Designing an antibody Fv against a lysozyme inhibitor LprI-like protein

The target is a lysozyme inhibitor LprI-like N-terminal domain-containing protein from Alphaproteobacteria.

Target sequence: MTTLATLTLLIAAAPAPAQEWNCENPLTQSEMNYCAHQDYKKSDARLNEVWSRAAADAKARDADNTDMDDGRPGYFETLLEGQRSWLAYRDAHCRMEGYEARGGSLEPLLVATCKDHLTQLRSAELEALLETY

Starting Fv, with the heavy and light chains each numbered sequentially: VH: DVQLQESGPSLVKPSQTLSLTCSVTGDSITRGYWSWIRKFPGNRLEYMGYVDRDGDTYYNPSLKSRISITRDTSKNQYYLDLNSVTTEDTATYYCANLDKGYWGQGTLVTVSA VL: DIVLTQSPATLSVTPGNSVSLSCRASQSVYHDLHWYQQKSHESPRLLIKYADDLQSGIPSRFSGSGSGTDFTLSINSVETEDFGMYFCQQHSGHTITFGGGTKLEIK

Structure prediction before any mutation:
Amino acid sequence: MTTLATLTLLIAAAPAPAQEWNCENPLTQSEMNYCAHQDYKKSDARLNEVWSRAAADAKARDADNTDMDDGRPGYFETLLEGQRSWLAYRDAHCRMEGYEARGGSLEPLLVATCKDHLTQLRSAELEALLETY
Amino acid sequence: DVQLQESGPSLVKPSQTLSLTCSVTGDSITRGYWSWIRKFPGNRLEYMGYVDRDGDTYYNPSLKSRISITRDTSKNQYYLDLNSVTTEDTATYYCANLDKGYWGQGTLVTVSA
Amino acid sequence: DIVLTQSPATLSVTPGNSVSLSCRASQSVYHDLHWYQQKSHESPRLLIKYADDLQSGIPSRFSGSGSGTDFTLSINSVETEDFGMYFCQQHSGHTITFGGGTKLEIK
């Protein structure tokens, strides 16, 4: 999987408004939490890009199959339902993983790392749906 | 064309149950997400809940102990029950399919003794 | 729960000028974020789906942008018919929420 989310999470990304944190070698819990969140933001942005392509493809397939009516939802409606359900799953599961450190300063790290991992996997699933021959 | 129409009483007494019906023509309530939304005086919109294609419901947590959304697929209708109303529940109630941009005209429900 | 924060709460503008309305989500909603216009005594009108998909029948002076947590509705050369309330709405996961709205009014 890309880049082993943990590795990319440790690459430096210093935000201008908060502090100049070095994600190449975070040493404190606050630095680790920040860097994990930055890696999740990157995987989130990738999923958003892949989603746009998957949604457009599904809408195109609906247009190409207008005379197909077996009483079931079309391609885009089905894809959207799956994405909304996956998001609910991801957030609940990662909340549970965060509960290993419930209430502590480690909890946000566990949540962000979990979300980053699952989000990368989802992008791969959607990319697989887009593969053509 | 798809049409959504709310129906039900315009006046409900405090502590009673507000019950509304949304009648849908031109599309099937067995597909997508079919919602109830209300607009308070002062132009604030509040999402209340939906019923999805499988009949599963999801509610705004602020209403979860008082709200019930049900449906009758043979009539292509879905329903709102809001229990134990107070004057703070006075609002214009809309049924809607948000993904498709379909809204009913809205019905004002006043809660007053 | 996902909170949508719209800013500013009120935006006064002279017709002909351009404006941007902001919607910020408390967590990523990807681009499952939509924009509505509501004028007095009317049902809300869907302007933009999925962050940037302008709906049929909506004037091209409207556009949307953003993804994740930060979203913008832009109106180029505001016309007098554009005054009213604007709401953002998200449906990520199983929950739907609306923003508090921005009132667009004549300066």
């Amino acid at each position: 999987m890309t880049t082993l989310a943990t590795l990319t999470l440790l690459i430096a990304a210093a935000p201008a408004p908060a502090q100049e944190w070095n994600c190449e070698n975070p040493l404190t819990q606050s630095e680790m939490n920040y860097c994990a969140h930055q890696d999740y933001k990157k995987s989130d942005a990738r999923l958003n890009e892949v989603w746009s392509r998957a949604a457009a493809d599904a809408k195109a397939r609906d247009a190409d199959n207008t005379d197909m009516d077996d009483g079931r939802p079309g391609y885009f409606e089905t894809l959207l339902e799956g994405q909304r359900s996956w998001l609910a799953y991801r957030d609940a599961h990662c909340r549970m993983e965060g509960y290993e450190a419930r209430g502590g300063s480690l909890e946000p790290l566990l949540v962000a790392t979990c979300k980053d991992h699952l989000t990368q996997l989802r992008s791969a699933e959607l990319e697989a749906l887009l593969e053509t021959y | 064309d798809v049409q959504l129409q709310e129906s039900g009483p315009s006046l409900v007494k405090p502590s009673q149950t507000l019950s509304l019906t949304c009648s849908v023509t031109g599309d099937s309530i067995t597909r997508g997400y079919w919602s109830w939304i209300r607009k308070f005086p002062g132009n604030r919109l509040e999402y209340m809940g939906y019923v999805d294609r499988d009949g599963d419901t999801y509610y705004n947590p602020s209403l979860k102990s008082r709200i019930s959304i049900t449906r009758d697929t043979s009539k292509n209708q879905y329903y709102l029950d809001l229990n134990s109303v107070t004057t703070e529940d006075t609002a214009t109630y809309y049924c809607a399919n948000l993904d498709k941009g379909y809204w009913g005209q809205g019905t004002l429900v006043t809660v007053s003794a | 729960d996902i909170v949508l924060t719209q800013s500013p709460a009120t935006l006064s503008v002279t017709p002909g000028n351009s404006v941007s309305l902001s919607c910020r989500a408390s967590q990523s909603v990807y681009h499952d974020l939509h924009w509505y216009q509501q004028k007095s005594h009317e049902s809300p009108r869907l302007l933009i789906k999925y962050a940037d998909d302008l709906q049929s029948g909506i004037p091209s002076r409207f556009s949307g942008s953003g993804s994740g947590t930060d979203f913008t509705l832009s109106i180029n050369s505001v016309e007098t018919e554009d005054f009213g309330m604007y709401f953002c709405q998200q449906h990520s996961g199983h929950t739907i929420t609306f923003g508090g709205g921005t009132k667009l009014e004549i300066k």

All structures and binding outcomes here are computed predictions, and none was measured experimentally.

1. The first design combined heavy R53K in CDR-H2 with light D53E in CDR-L2. Heavy Arg53 had packed against target Glu81 and formed a salt bridge with it, while light Asp53 had paired with target Lys59. The edits were predicted to improve binding, and this design became the running best. Both salt bridges survived, as expected when charges are conserved, although some packing by heavy Arg53, heavy Tyr33 and light Tyr30 disappeared. The contacts did not explain the gain.

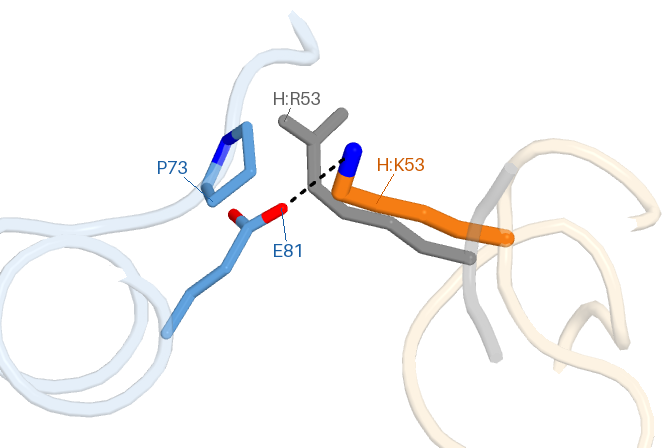
Heavy R53K near target Pro73 and Glu81, with the old side chain gray, the new one orange and target residues blue. Dashes in these pictures mark polar contacts in a single prediction; the text counts only contacts that most of the models share.

2. Heavy K53D was joined by light S28D/S92I. Heavy Lys53 had paired with target Glu81. Light Ser28, in CDR-L1, had hydrogen-bonded to target Asp44 and Asn48, and light Ser92, in CDR-L3, had grazed target Gln83, Arg84 and Leu87. The design was predicted to bind far worse. Light Ile92 packed on target Leu87, but heavy Asp53 held no steady contact and light Asp28 lay against target Asp44. Placing acids opposite acids probably outweighed the added packing.

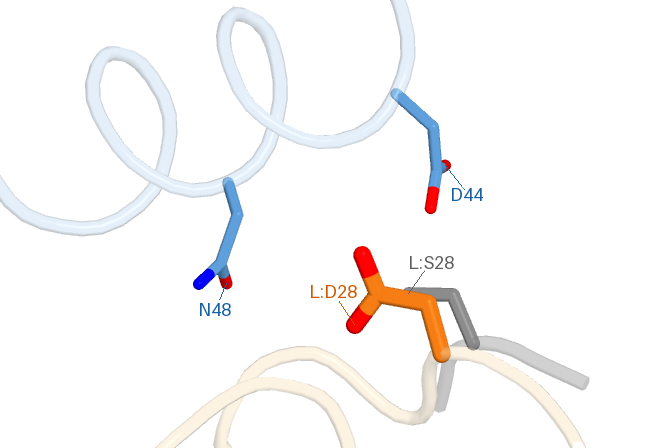
Light S28D beside target Asp44 and Asn48.

3. This design carried heavy D99N and light D32Q/Y50L. Heavy Asp99, in CDR-H3, and light Asp32, in CDR-L1, had each formed a salt bridge with target Arg84. Light Tyr50, in CDR-L2, had rested on target Phe76 and Leu80. The combination was predicted to be very harmful, and the Fv could not be placed reliably. Amides can hydrogen-bond to arginine but cannot balance its charge, a plausible cause alongside the loss of the aromatic ring.

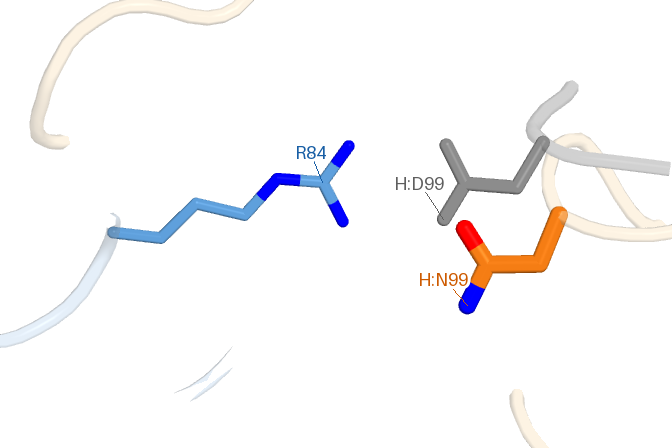
Heavy D99N and target Arg84, with the variant overlaid on the earlier pose.

4. Light S92R/G93H changed neighboring CDR-L3 residues that had only brushed the target helix around Arg84 and Leu87. Predicted binding fell sharply, and no dependable arrangement emerged. The added bulk may have crowded the helix, or the new arginine may have been repelled by target Arg84.

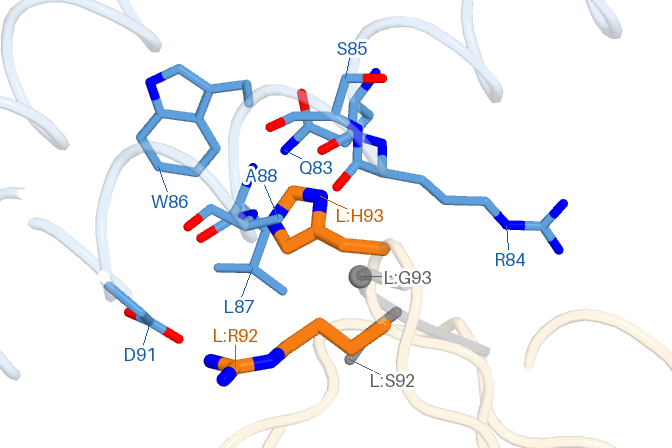
Light S92R/G93H overlaid on the earlier pose, near target Arg84, Leu87, Ala88 and Asp91.

5. Heavy D99I came with light Y30R/Y50F. Light Tyr30, in CDR-L1, had hydrogen-bonded to target Asp44 and Arg90 while packing on Leu47, Asn48, Trp51 and Leu87. Heavy Asp99 had paired with target Arg84, and light Tyr50 had covered target Phe76 and Leu80. The edits were predicted to impair binding severely, leaving the complex uncertain. Losing a salt bridge and putting a charge on a largely nonpolar patch could each have contributed, so the milder Y50F could not be judged separately.

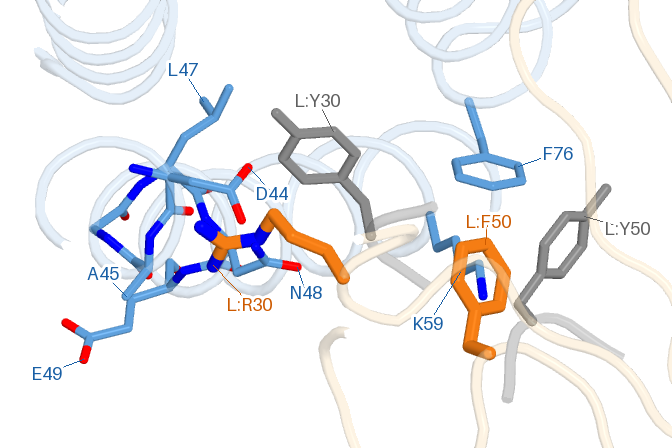
Light Y30R/Y50F overlaid on the earlier pose, near target Asp44, Leu47, Asn48, Lys59 and Phe76.

6. Next came heavy Y33E/K53R. Heavy Tyr33, in CDR-H1, had made only glancing contact with target Arg84, and heavy Lys53 had paired with target Glu81. The design was predicted to bind better and became the running best. Heavy Glu33 formed a salt bridge with target Arg84, while heavy Arg53 kept the one to Glu81 and packed on Pro73. Light His94 also gained packing on target Ser85. The additional acid beside the target's arginine was the likeliest benefit, though it was not tested alone.

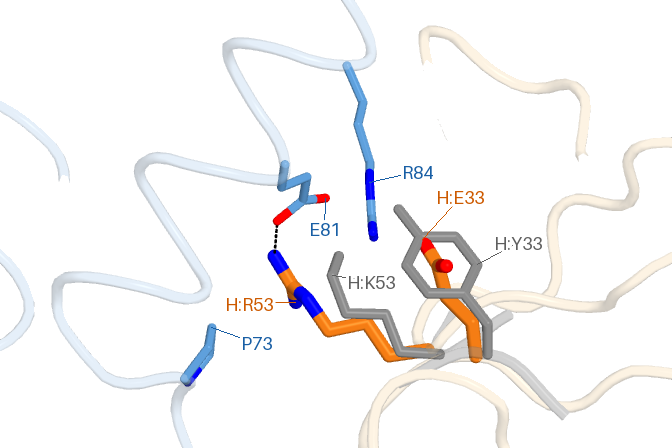
Heavy Y33E/K53R with target Pro73, Glu81 and Arg84.

7. Heavy R31L was paired with light Y50M. Heavy Arg31, in CDR-H1, had skimmed target Asp69 and Gly71, and light Tyr50 had packed on target Phe76 and Leu80. The pair was predicted to be harmful. Heavy Leu31 found no steady partner, while light Met50 kept the tyrosine's partners. Framework residue light Ser67 gained a hydrogen bond to target Asn48, but packing on target Pro73 and Ser85 was lost. A flexible methionine may have fitted the patch less well than a flat ring.

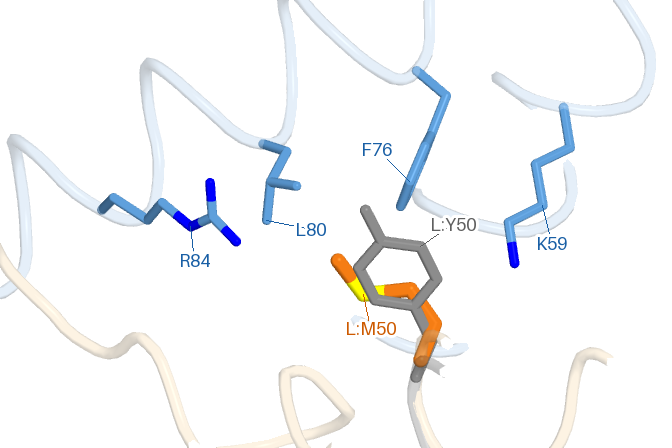
Light Y50M with target Lys59, Phe76, Leu80 and Arg84.

8. Light Y30F/H31K/Y50I replaced three ring-bearing residues. Light Tyr30 had hydrogen-bonded to target Asp44 and Arg90 and packed around Leu47 and Leu87. Light His31 had hydrogen-bonded to target Trp51 and packed on it and Phe76, while light Tyr50 had covered target Phe76 and Leu80. Binding was predicted to be much worse. Light Phe30 still packed on target Leu47, Asn48 and Trp51 but, lacking a hydroxyl, lost the hydrogen bonds. Light Lys31 made only faint contact, and light Ile50 retained just target Leu80. These losses probably added up.

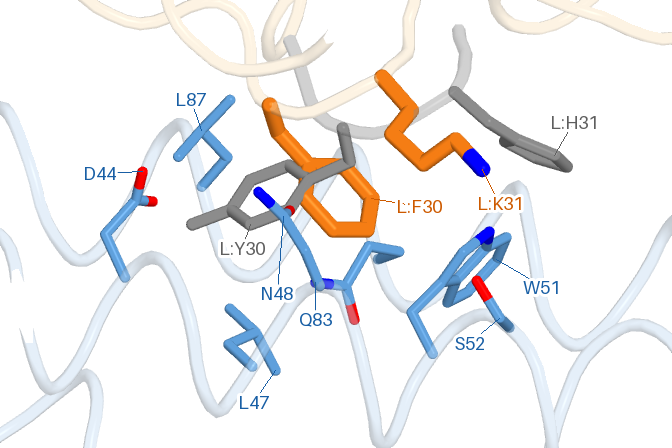
Light Y30F/H31K near target Asp44, Leu47, Asn48, Trp51 and Leu87.

9. Light S28T/Y30L altered CDR-L1, where both old residues had hydrogen-bonded to target Asp44 and the tyrosine had also reached target Arg90 and Leu87. The edits were predicted to be strongly harmful. Light Thr28 kept its hydrogen bond and added packing. Light Leu30 packed on target Leu47, Asn48 and Gln83 without hydrogen bonds, and light His94 left target Ala88. Since threonine preserved the serine's role, losing the tyrosine was the more likely cause.

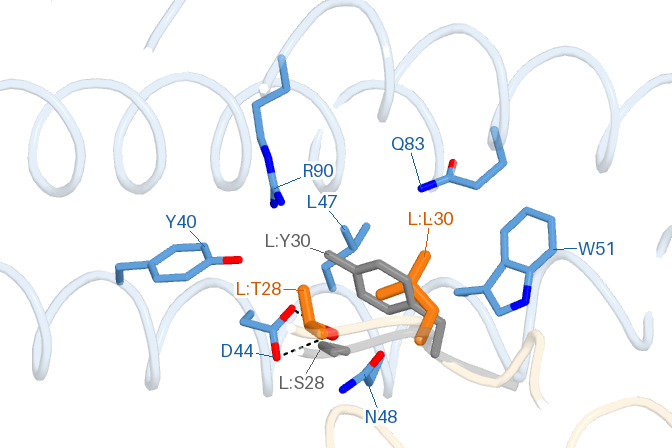
Light S28T/Y30L near target Asp44, Leu47, Asn48, Gln83 and Arg90.

10. In light Y50M/G93S, the tyrosine being replaced had rested on target Phe76 and Leu80, and the glycine had grazed target Arg84, Leu87 and Ala88. The design was predicted to bind worse. Light Met50 kept the same partners and light Ser93 packed on target Leu87 and Ala88. As in design 7, light Ser67 reached target Asn48 and heavy Arg53 left target Pro73. The recurring pattern pointed toward the shared methionine, without proving it responsible.

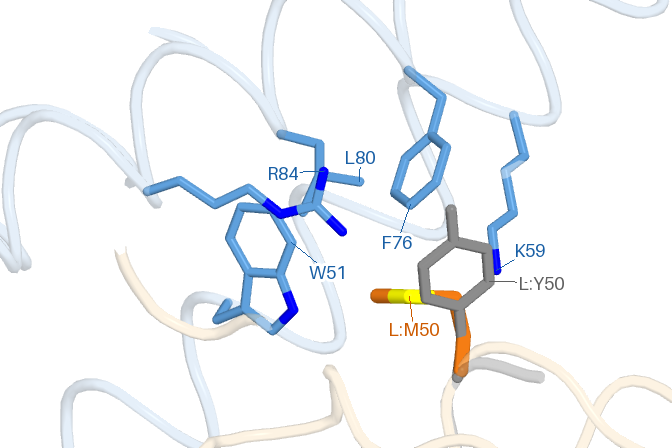
Light Y50M with target Trp51, Lys59, Phe76, Leu80 and Arg84.

11. Heavy R53K accompanied light Q55N/S92Y. Heavy Arg53 had contacted target Pro73 and Glu81, light Gln55 in CDR-L2 had no steady partner, and light Ser92 had just reached target Leu87. The edits were predicted to be helpful, giving a new running best. Light Tyr92 packed on target Leu87 and Asp91 and hydrogen-bonded to Arg90 and Asp91. Heavy Lys53 kept the salt bridge, and light Asn55 stayed clear of the target. Light His31 and Ser67 gained hydrogen bonds to target Asn48, while light His91 lost those to target Arg84. The tyrosine, offering both a packing surface and a polar tip, probably supplied the gain.

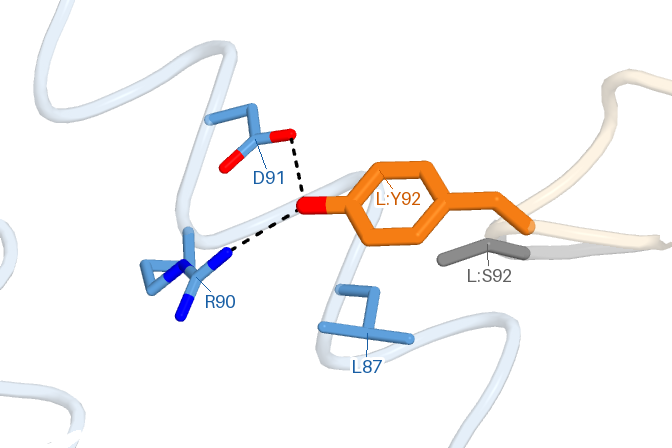
Light S92Y with target Leu87, Arg90 and Asp91.

12. Light D32Q/G93W replaced an aspartate paired with target Arg84 and a glycine lying lightly against target Arg84, Leu87 and Ala88. The design was predicted to bind far worse and had no trustworthy pose. The missing charge, the bulky tryptophan or both could have been responsible.

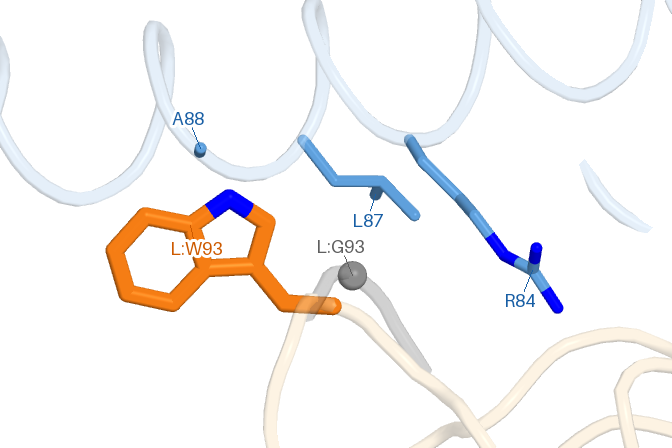
Light G93W near target Arg84, Leu87 and Ala88.

13. Heavy R31P/D99K was combined with light Y50L. Heavy Arg31 had brushed target Gly71, heavy Asp99 had paired with target Arg84, and light Tyr50 had packed on target Phe76 and Leu80. The edits were predicted to impair binding greatly. Heavy Pro31 held no steady contact, and heavy Lys99 packed on target Glu77 instead. Light Leu50 kept the tyrosine's partners. Light His91 regained a hydrogen bond, but light Ser28 and His31 lost theirs. Reversing a charge beside target Arg84 was probably the main cost.

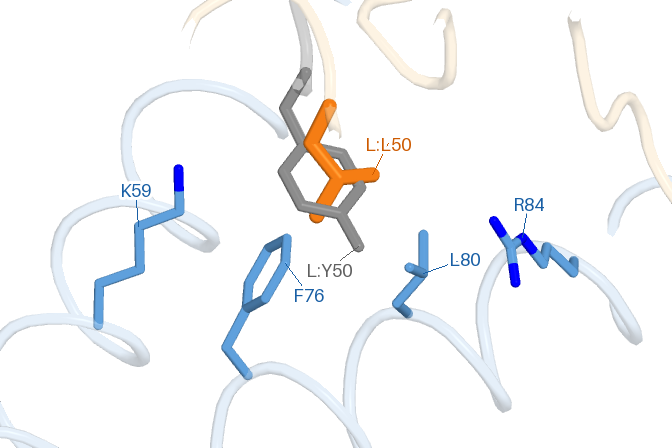
Light Y50L with target Lys59, Phe76, Leu80 and Arg84.

14. Light H91N/H94D changed CDR-L3, where His91 had packed on target Arg84 and His94 on target Ser85 and Ala88. The pair was predicted to be very harmful, and the Fv's position became uncertain. The smaller polar side chains may have failed to replace the rings' packing against the helix.

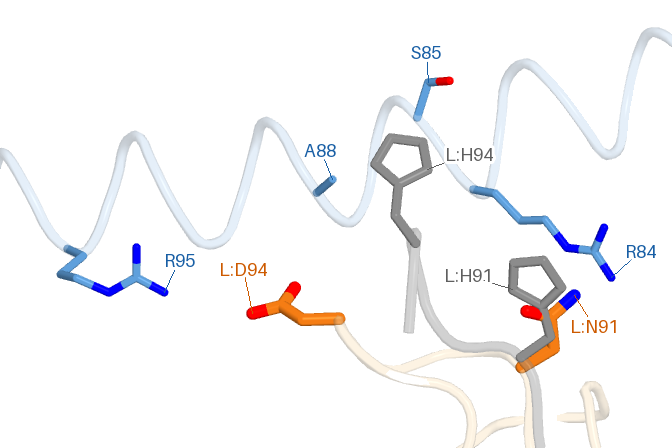
Light H91N/H94D overlaid on the earlier pose, near target Arg84, Ser85, Ala88 and Arg95.

15. Heavy D99Q and light Y50K replaced an acid paired with target Arg84 and a ring lying on target Phe76 and Leu80. Binding was predicted to be far worse, with no reliable complex. Glutamine removed the complementary charge, and lysine probably suited neither the nonpolar patch nor nearby target Lys59 and Arg84.

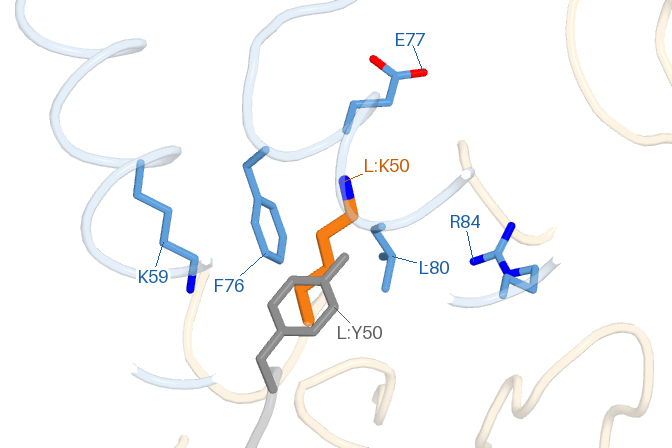
Light Y50K overlaid on the earlier pose, near target Lys59, Phe76, Glu77, Leu80 and Arg84.

Design 11 was the best overall, carrying heavy Y33E/R53K and light D53E/Q55N/S92Y. It had a confidently modelled interface and was predicted to bind far better than the starting Fv.

Final sequence: VH: DVQLQESGPSLVKPSQTLSLTCSVTGDSITRGEWSWIRKFPGNRLEYMGYVDKDGDTYYNPSLKSRISITRDTSKNQYYLDLNSVTTEDTATYYCANLDKGYWGQGTLVTVSA VL: DIVLTQSPATLSVTPGNSVSLSCRASQSVYHDLHWYQQKSHESPRLLIKYADELNSGIPSRFSGSGSGTDFTLSINSVETEDFGMYFCQQHYGHTITFGGGTKLEIK

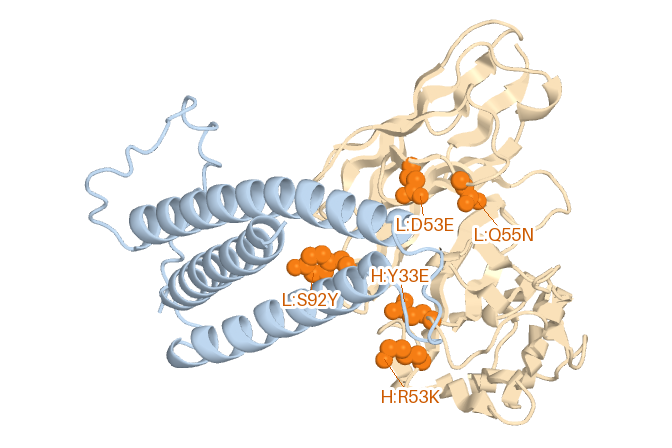
The final complex, with the target pale blue, the binder pale orange and side chains that differ from the start as orange spheres.

On this largely helical surface, the predictions favored matching the target's charges. Target Arg84 was best served by acids at heavy 33, heavy 99 and light 32, target Glu81 by lysine or arginine at heavy 53, and target Lys59 by an acid at light 53. Rings supplied much of the rest. The favored residues were tyrosine at light 30 and 92, packing around target Leu87 and hydrogen-bonding to Asp44, Arg90 and Asp91; tyrosine at light 50, over target Phe76 and Leu80; and histidine at light 31, 91 and 94. Because edits always came in groups, these individual preferences remain inferences. The predictions argued against removing the acids around target Arg84, placing acids opposite target Asp44 or Glu81, replacing those rings, or enlarging light Gly93.